Editing a minibinder against Streptomyces arsenate reductase

The target is arsenate reductase from Streptomyces, an enzyme that reduces arsenate to arsenite. The site spans loops and neighboring helices, where arginines and lysines lie among polar side chains, a proline and a glutamate.

Target sequence: MEIWINPACSKCRSAISLLDAEGAEYTVRRYLEDVPSAEEITAVLDRLHLEPWDITRTQEPVARELGLKEWPRDASARDRWITALTEHPKLIQRPIITADDGTALVARSEEAVREALSHSGKDRATEDGSTPA

Starting binder, 73 residues: QPHLSRREATRLVRYRFFDIVKRMVNEQGLTLQQIYDSDVWYNIYARAVKYGLDTDQASDILENMVDEIKAQQ

Structure prediction before any mutation:
């Protein structure tokens, strides 16, 4: 399991606290320091089943400077949005968990973090009720 | 304002905006994203910055208010 983290975000701290309390094994990606490539963002979007505008934090001042509100939200602009996320990683919504089975989630609730746990090694079989915790 | 703790700054921002955000969520049916696209977000951000907070802290304040309001539904 990998989690994309901004330590300044309370939702990121809450997700980590829950993962630690459940004894989960995970790696941390500090995506503001180790910026995802366009290829990595594309792969995560595919696993999320989301579009780049669905994971863009338009509350950031840079979003207004870029005029993101006016950008098309369709296939003609998709690569432009992905490029903006690579150039301005503060725009990336967080945390993002990629579970062991490759399922990705924007994990901004306890329910979403627990769903990511259900797709990971310790808890994957819990979905059928056969594996011990 | 030069010696406001982060907790005091958070409390003052919440005090000013909680009822406004509650009406946006409950009465206008606005999503968190729609609030971010509104002038209300810019007013929250500007107030938070005046108290020495940053964008991450201002976002946390808004999102925690929205979460609390939804939990009351």
């Amino acid at each position: 399991m990998e989690i994309w983290i901004n330590p300044a975000c309370s939702k990121c701290r809450s997700a980590i606290s829950l993962l630690d309390a459940e004894g989960a094994e995970y790696t941390v990606r500090r995506y503001l320091e180790d910026v995802p490539s366009a290829e990595e963002i594309t792969a995560v979007l595919d696993r999320l089943h989301l579009e780049p505008w669905d994971i863009t934090r338009t509350q950031e001042p840079v979003a207004r400077e870029l005029g993101l509100k006016e950008w098309p939200r369709d296939a003609s602009a998709r690569d432009r949005w992905i490029t903006a996320l690579t150039e301005h990683p503060k725009l990336i919504q967080r945390p993002i968990i990629t579970a062991d089975d490759g399922t990705a989630l924007v994990a901004r609730s306890e329910e979403a973090v627990r769903e990511a746990l259900s797709h990971s090694g310790k808890d994957r079989a819990t979905e059928d009720g056969s594996t011990p915790a | 304002q030069p010696h406001l703790s982060r907790r005091e700054a958070t409390r003052l921002v919440r005090y000013r905006f909680f009822d406004i955000v509650k009406r946006m969520v409950n009465e206008q049916g606005l999503t968190l994203q729609q609030i971010y696209d509104s002038d209300v977000w810019y007013n929250i951000y500007a107030r938070a910055v005046k108290y020495g907070l940053d964008t991450d802290q201002a976002s946390d304040i808004l999102e925690n208010m929205v979460d609390e309001i939804k939990a009351q539904q």

All structures and binding outcomes described here are computed, and none is measured in an assay. In the starting model, binder helices 2 and 3 lie against target T58, Q59, P61 and R64, while helix 4 meets a surface that includes target S10, R57, E60, R94 and R108. Each variant is made from, and compared with, the best design so far, called the baseline. Edited residues always belong to the binder.

The first edit, T55->Y, replaces a helix 4 threonine that rests against target E60. The variant is predicted to bind far less strongly than the baseline. It takes up no reliable position on the target, perhaps because a tyrosine ring is too large for the space threonine occupies.

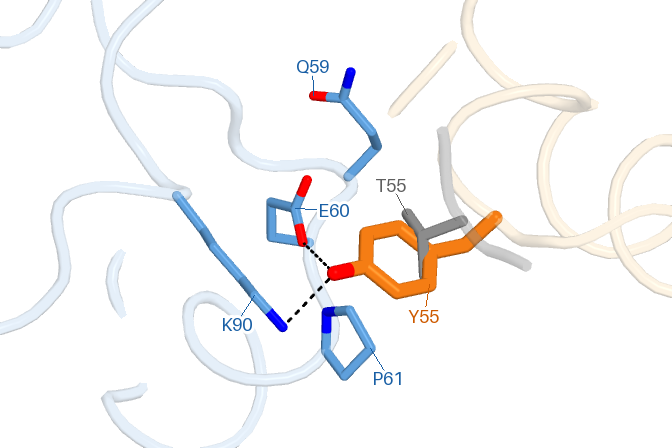
T55->Y near target Q59, E60 and P61, with the old side chain gray, the new one orange and target residues blue. These views use one predicted model apiece and draw its polar contacts as dashes; the text goes by what most predictions agree on, which may be fewer bonds.

The next variant combines Y42->D, D56->R and D60->Y. Binder Y42, in helix 3, lies against target R64. In helix 4, D56 hydrogen-bonds to target N6 and forms a salt bridge with target R94, while D60 hydrogen-bonds to target S10. The predicted outcome is a large loss of engagement. No dependable complex emerges. An arginine facing target R94 could be repelled, although the edits cannot be judged separately.

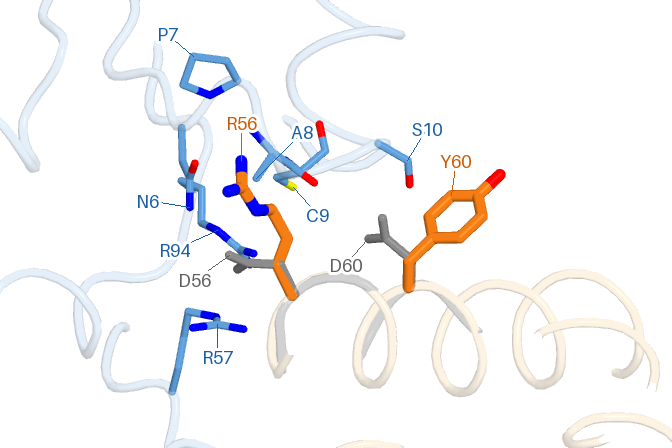
D56->R and D60->Y, overlaid on the baseline pose near target N6, S10, R57 and R94.

Y36->I and D37->Q alter helix 2, where the tyrosine leans on target Q59 and the aspartate hydrogen-bonds to target T58. With them, S59->H replaces a helix 4 serine hydrogen-bonded to target R57. Predicted recognition is much poorer, and the new contacts are uncertain. Losing the ring, removing the charge or crowding the serine's site could each contribute.

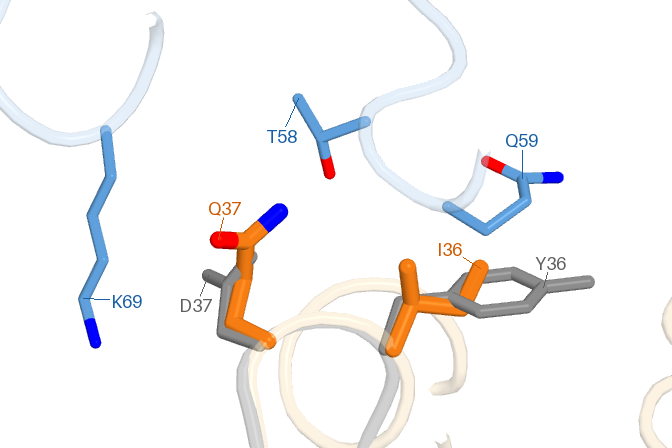
D37->Q and Y36->I, overlaid on the baseline pose near target T58, Q59 and K69.

Y36->N, W41->H and D60->N change both aromatic residues lying on target Q59, along with the aspartate at target S10. Binder W41, in helix 3, also hydrogen-bonds to the backbone of target Q59. Computed affinity is far lower than the baseline's. The model finds no convincing arrangement, possibly because the smaller side chains cover the glutamine poorly.

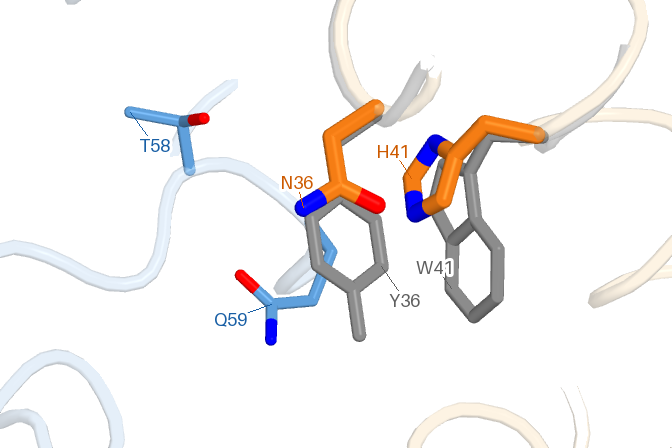
W41->H and Y36->N, overlaid on the baseline pose near target T58 and Q59.

W41->Q, D56->W and E63->W replace the tryptophan at target Q59 and the helix 4 acids paired with target R94 and R108. If these edits are made, binding is expected to be much poorer. The binder's placement becomes uncertain. Bulky neutral rings cannot supply salt bridges, but the edit at position 41 could matter just as much.

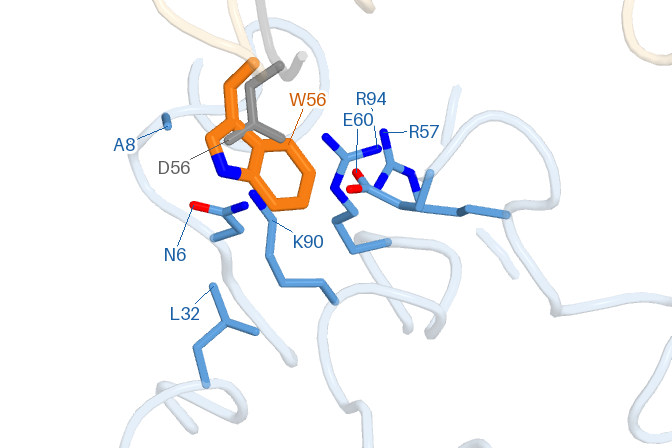
D56->W, overlaid on the baseline pose near target N6, R57, E60 and R94.

Y42->M exchanges the ring against target R64 for a flexible, nonpolar chain. The variant is predicted to bind about as strongly as the baseline, and the edit is not kept. Methionine still lies along the arginine, which suggests that this contact does not require an aromatic ring.

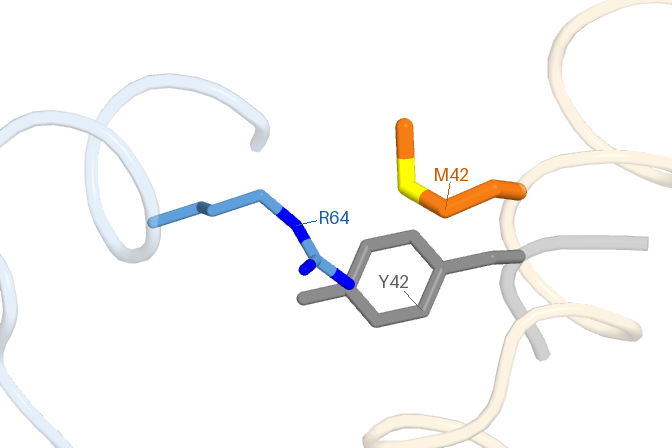
Y42->M beside target R64.

Y42->L, Y45->K and T55->E change residues that touch target R64, P61 and E60, respectively. The computed result is a loss of engagement, with no well-defined interface. Lysine probably covers proline less well than the flat tyrosine ring of helix 3, and the new glutamate may repel target E60, though neither effect is isolated.

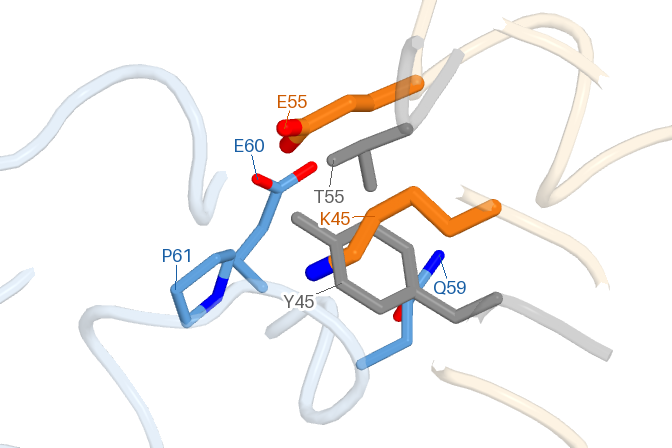
T55->E and Y45->K near target Q59, E60 and P61.

W41->Q is now made alone, at the tryptophan that covers target Q59 and bonds to its backbone. Predicted recognition is much poorer. This edit is enough to leave the binder without a settled position. Glutamine can also donate a hydrogen bond, so the size and shape of the indole ring probably matter.

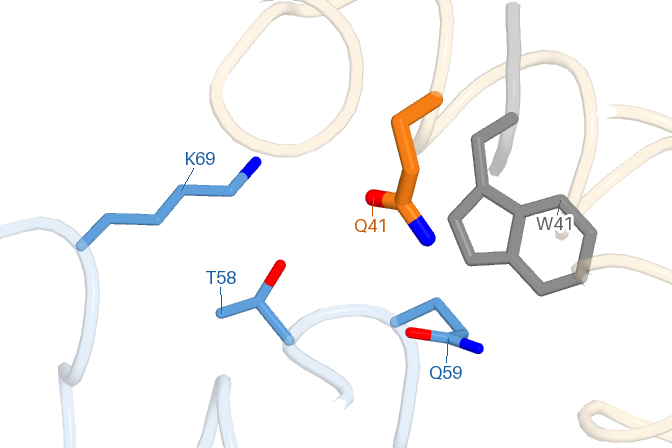
W41->Q near target T58, Q59 and K69.

D67->E lengthens a helix 4 acid that only grazes target K11. Predicted affinity is similar, and the baseline stands. The glutamate forms a salt bridge with that lysine, and binder D37 gains a backbone hydrogen bond to target K69. These added contacts bring no evident benefit, perhaps because water competes for the same groups.

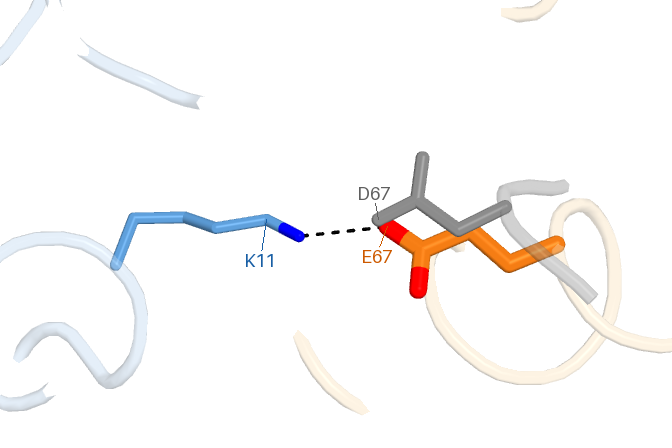
D67->E beside target K11.

Y36->W, Y42->L and D56->H alter the tyrosines at target Q59 and R64 and the aspartate at target N6 and R94. With these edits, binding is expected to be poorer. The modelled contacts are too uncertain to interpret, but the loss of negative charge beside target R94 is one plausible cause.

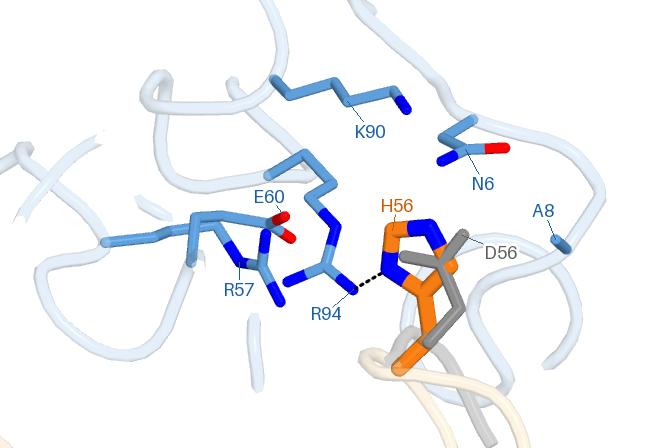
D56->H near target N6, R57, E60 and R94.

S59->Y puts an aromatic ring in place of the serine that hydrogen-bonds to target R57. The variant is predicted to bind far less strongly, and no clear docking arrangement appears. Like the earlier variant containing histidine here, it fits the idea that this position has little room.

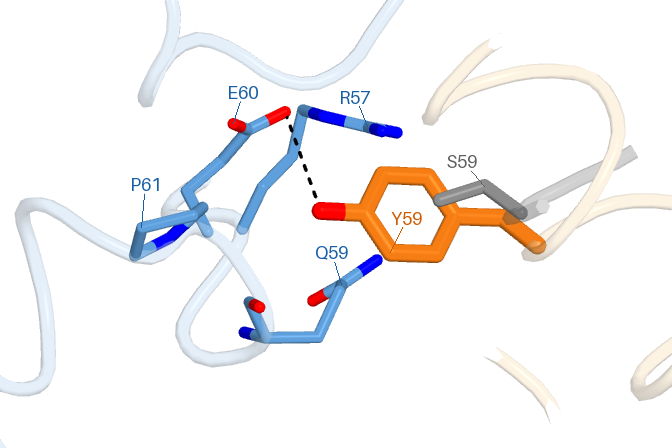
S59->Y near target R57, Q59, E60 and P61.

D37->E adds a methylene group to the helix 2 acid that hydrogen-bonds to target T58. The predicted outcome is improved engagement, and this variant becomes the baseline. Binder E37 forms a salt bridge with target R73, lies against target K69 and makes a backbone hydrogen bond to that lysine. Binder T55 gains contact with target Q59, while the hydrogen bonds from binder positions 33 and 37 to target T58 disappear. The longer side chain probably helps by bringing its charge within reach of the basic residues.

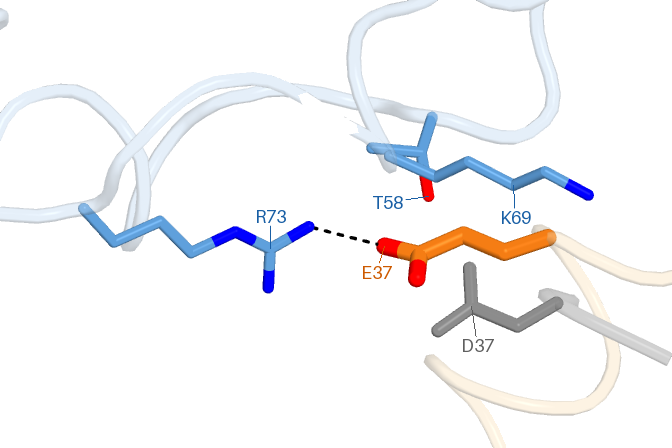
D37->E near target T58, K69 and R73.

V13->I, Y36->S and D56->E are made on this background. Binder V13, in helix 1, has no persistent target contact, and Y36 rests on target Q59. Binder D56 now pairs with target R57 and R94, close to the like charge of target E60. Predicted recognition is better, and all three edits are carried forward. The serine still touches target Q59 and hydrogen-bonds to target T58, while E56 keeps the same charged neighbors. Binder Q33 and E37 settle against target T58, Q33 bonds to the backbone of target T56, and binder T55 leaves target Q59. A closer fit of helix 2 may explain the gain, but no single edit can be credited.

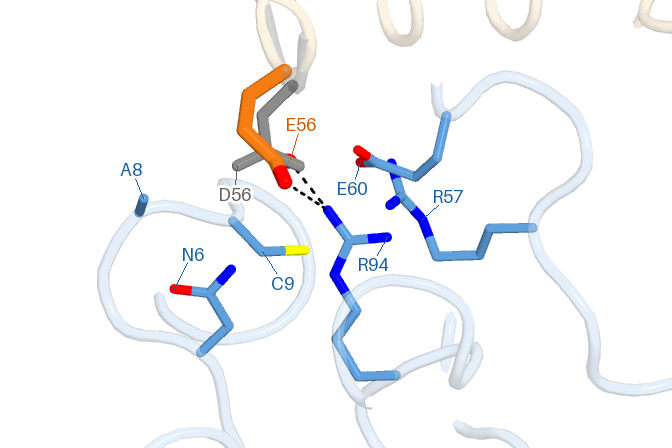
D56->E near target R57, E60 and R94.

Y42->D, made alone, substitutes a short acid for the ring against target R64. Computed affinity is far lower than the baseline's. The aspartate does form a salt bridge with that arginine, and binder E63 gains one with target R57, but binder T55 loses contact with target E60. In this background, charge pairing apparently fails to compensate for lost packing.

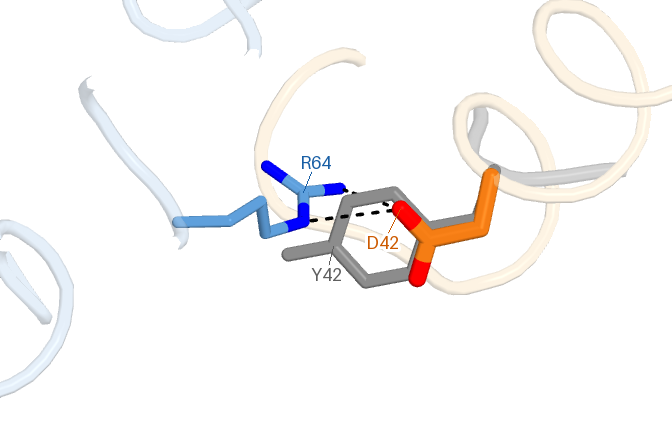
Y42->D beside target R64.

Y42->E places a longer acid at the same contact with target R64. If this edit is made, binding is expected to be poorer, though the loss is smaller than with aspartate. Glutamate both pairs with the arginine and lies along it, so the retained packing may limit the damage.

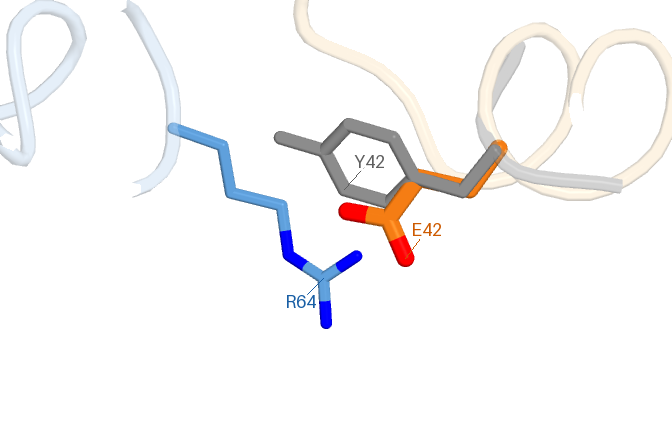
Y42->E beside target R64.

E37->D, W41->S and Y42->W change the acid at target T58, K69 and R73 and the rings at target Q59 and R64. The variant is predicted to bind far less strongly, and its position is unresolved. Shortening the acid reverses an earlier gain, and replacing W41 has already been costly on its own. Both probably contribute, leaving the effect of W42 unknown.

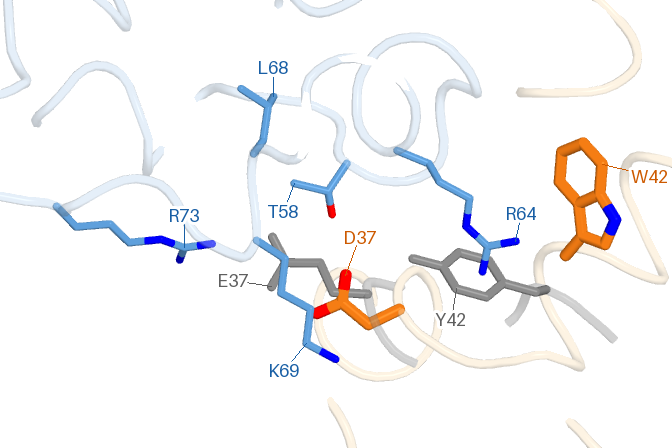
E37->D and Y42->W near target T58, R64, K69 and R73.

E37->V, Y45->F and T55->R replace the partner of target R73, the tyrosine on target P61 and the threonine on target E60. The computed result is a large loss of engagement, without a trustworthy model of the interface. Valine cannot keep the salt bridge, and arginine may crowd position 55 as tyrosine seems to. The milder edit at position 45 cannot be assessed separately.

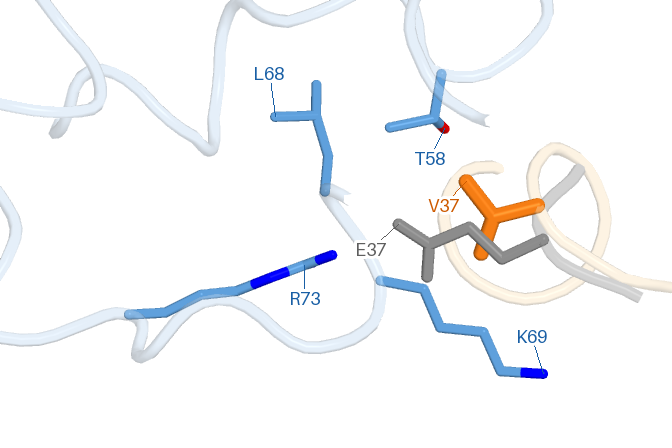
E37->V, overlaid on the baseline pose near target T58, K69 and R73.

P2->N, S36->Y and Y42->D change a loop proline with no lasting target contact, the serine at target T58 and Q59, and the tyrosine at target R64. Predicted recognition is better, and all three edits enter the baseline. Binder D42 forms a salt bridge with target R64, while binder Y36 and S38 make backbone hydrogen bonds to the same arginine. The restored ring lies on target Q59. At target T58, binder E37 gains a hydrogen bond as the serine's bond and the packing of binder Q33 are lost.

Y42->D thus appears in both a large predicted loss and a gain. One interpretation is that removing the ring pays only when the nearby binder backbone also holds target R64, an arrangement that Y36 may support. A contribution from P2->N is not excluded.

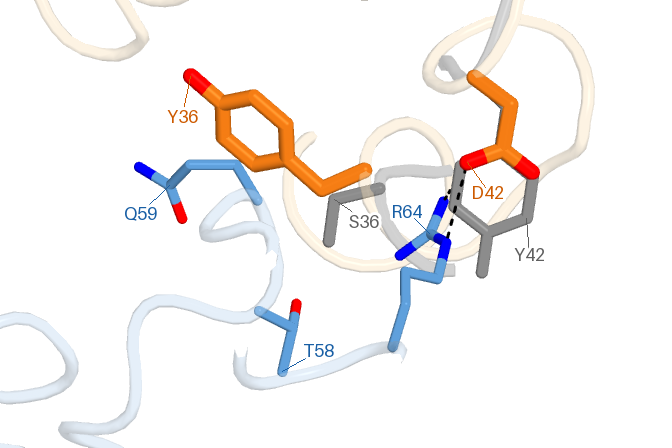
S36->Y and Y42->D near target T58, Q59 and R64.

E37->Q, D42->E and E56->V alter the acids paired with target R73, with target R64, and with target R57 and R94, respectively. Predicted affinity is far lower, and the model cannot place the binder reliably. Neutralizing positions 37 and 56 is a likely cause, although a longer acid at 42 may also disturb the fit.

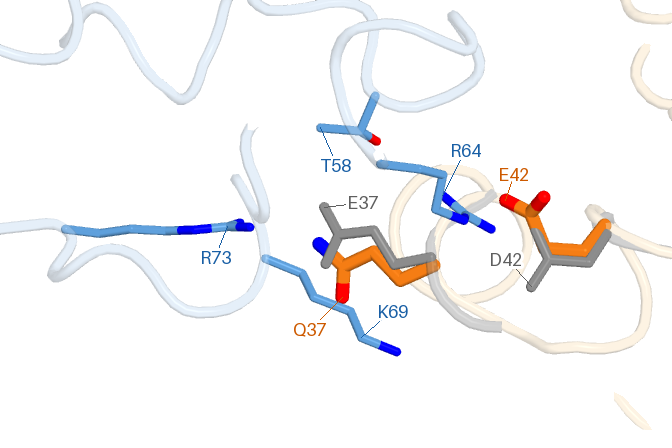
E37->Q and D42->E, overlaid on the baseline pose near target T58, R64, K69 and R73.

The best design overall carries P2->N, V13->I, D37->E, Y42->D and D56->E, with position 36 returned to tyrosine. It is predicted to bind far better than the starting design, and its interface is modelled with confidence.

Final sequence: QNHLSRREATRLIRYRFFDIVKRMVNEQGLTLQQIYESDVWDNIYARAVKYGLDTEQASDILENMVDEIKAQQ

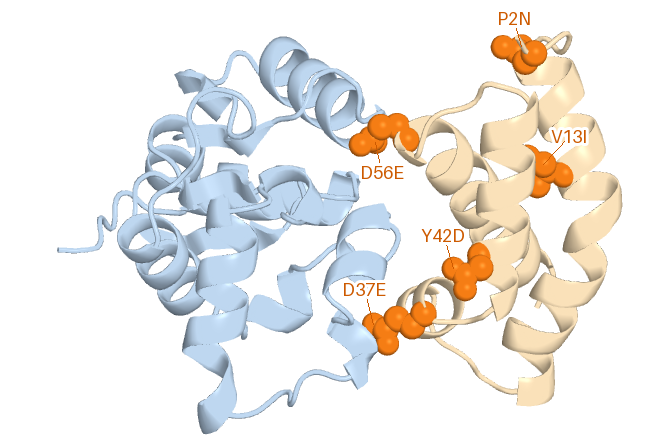
The final complex, with the target pale blue, the binder pale orange and side chains that differ from the start shown as orange spheres.

The predictions favor a binder that meets this target's arginines with acids of suitable reach. The clearest case is glutamate at binder position 37, which extends past target K69 to R73. Binder E56 pairs with target R57 and R94, E63 pairs with target R108, and D60 hydrogen-bonds to target S10, although these positions are edited only in combinations. Alongside the charges, the predictions favor W41 on target Q59, and the best design retains Y36 on that glutamine and Y45 on target P61.

Position 42 depends on its surroundings. Tyrosine or methionine can lie against target R64, whereas aspartate is favored only in the combination that includes Y36 and added backbone bonds to that arginine. Positions 55 and 59 appear best kept small, as threonine and serine. The predictions argue against adding bulk there, replacing W41, neutralizing the acids that face arginines, or assuming that a new salt bridge will repay the packing it displaces.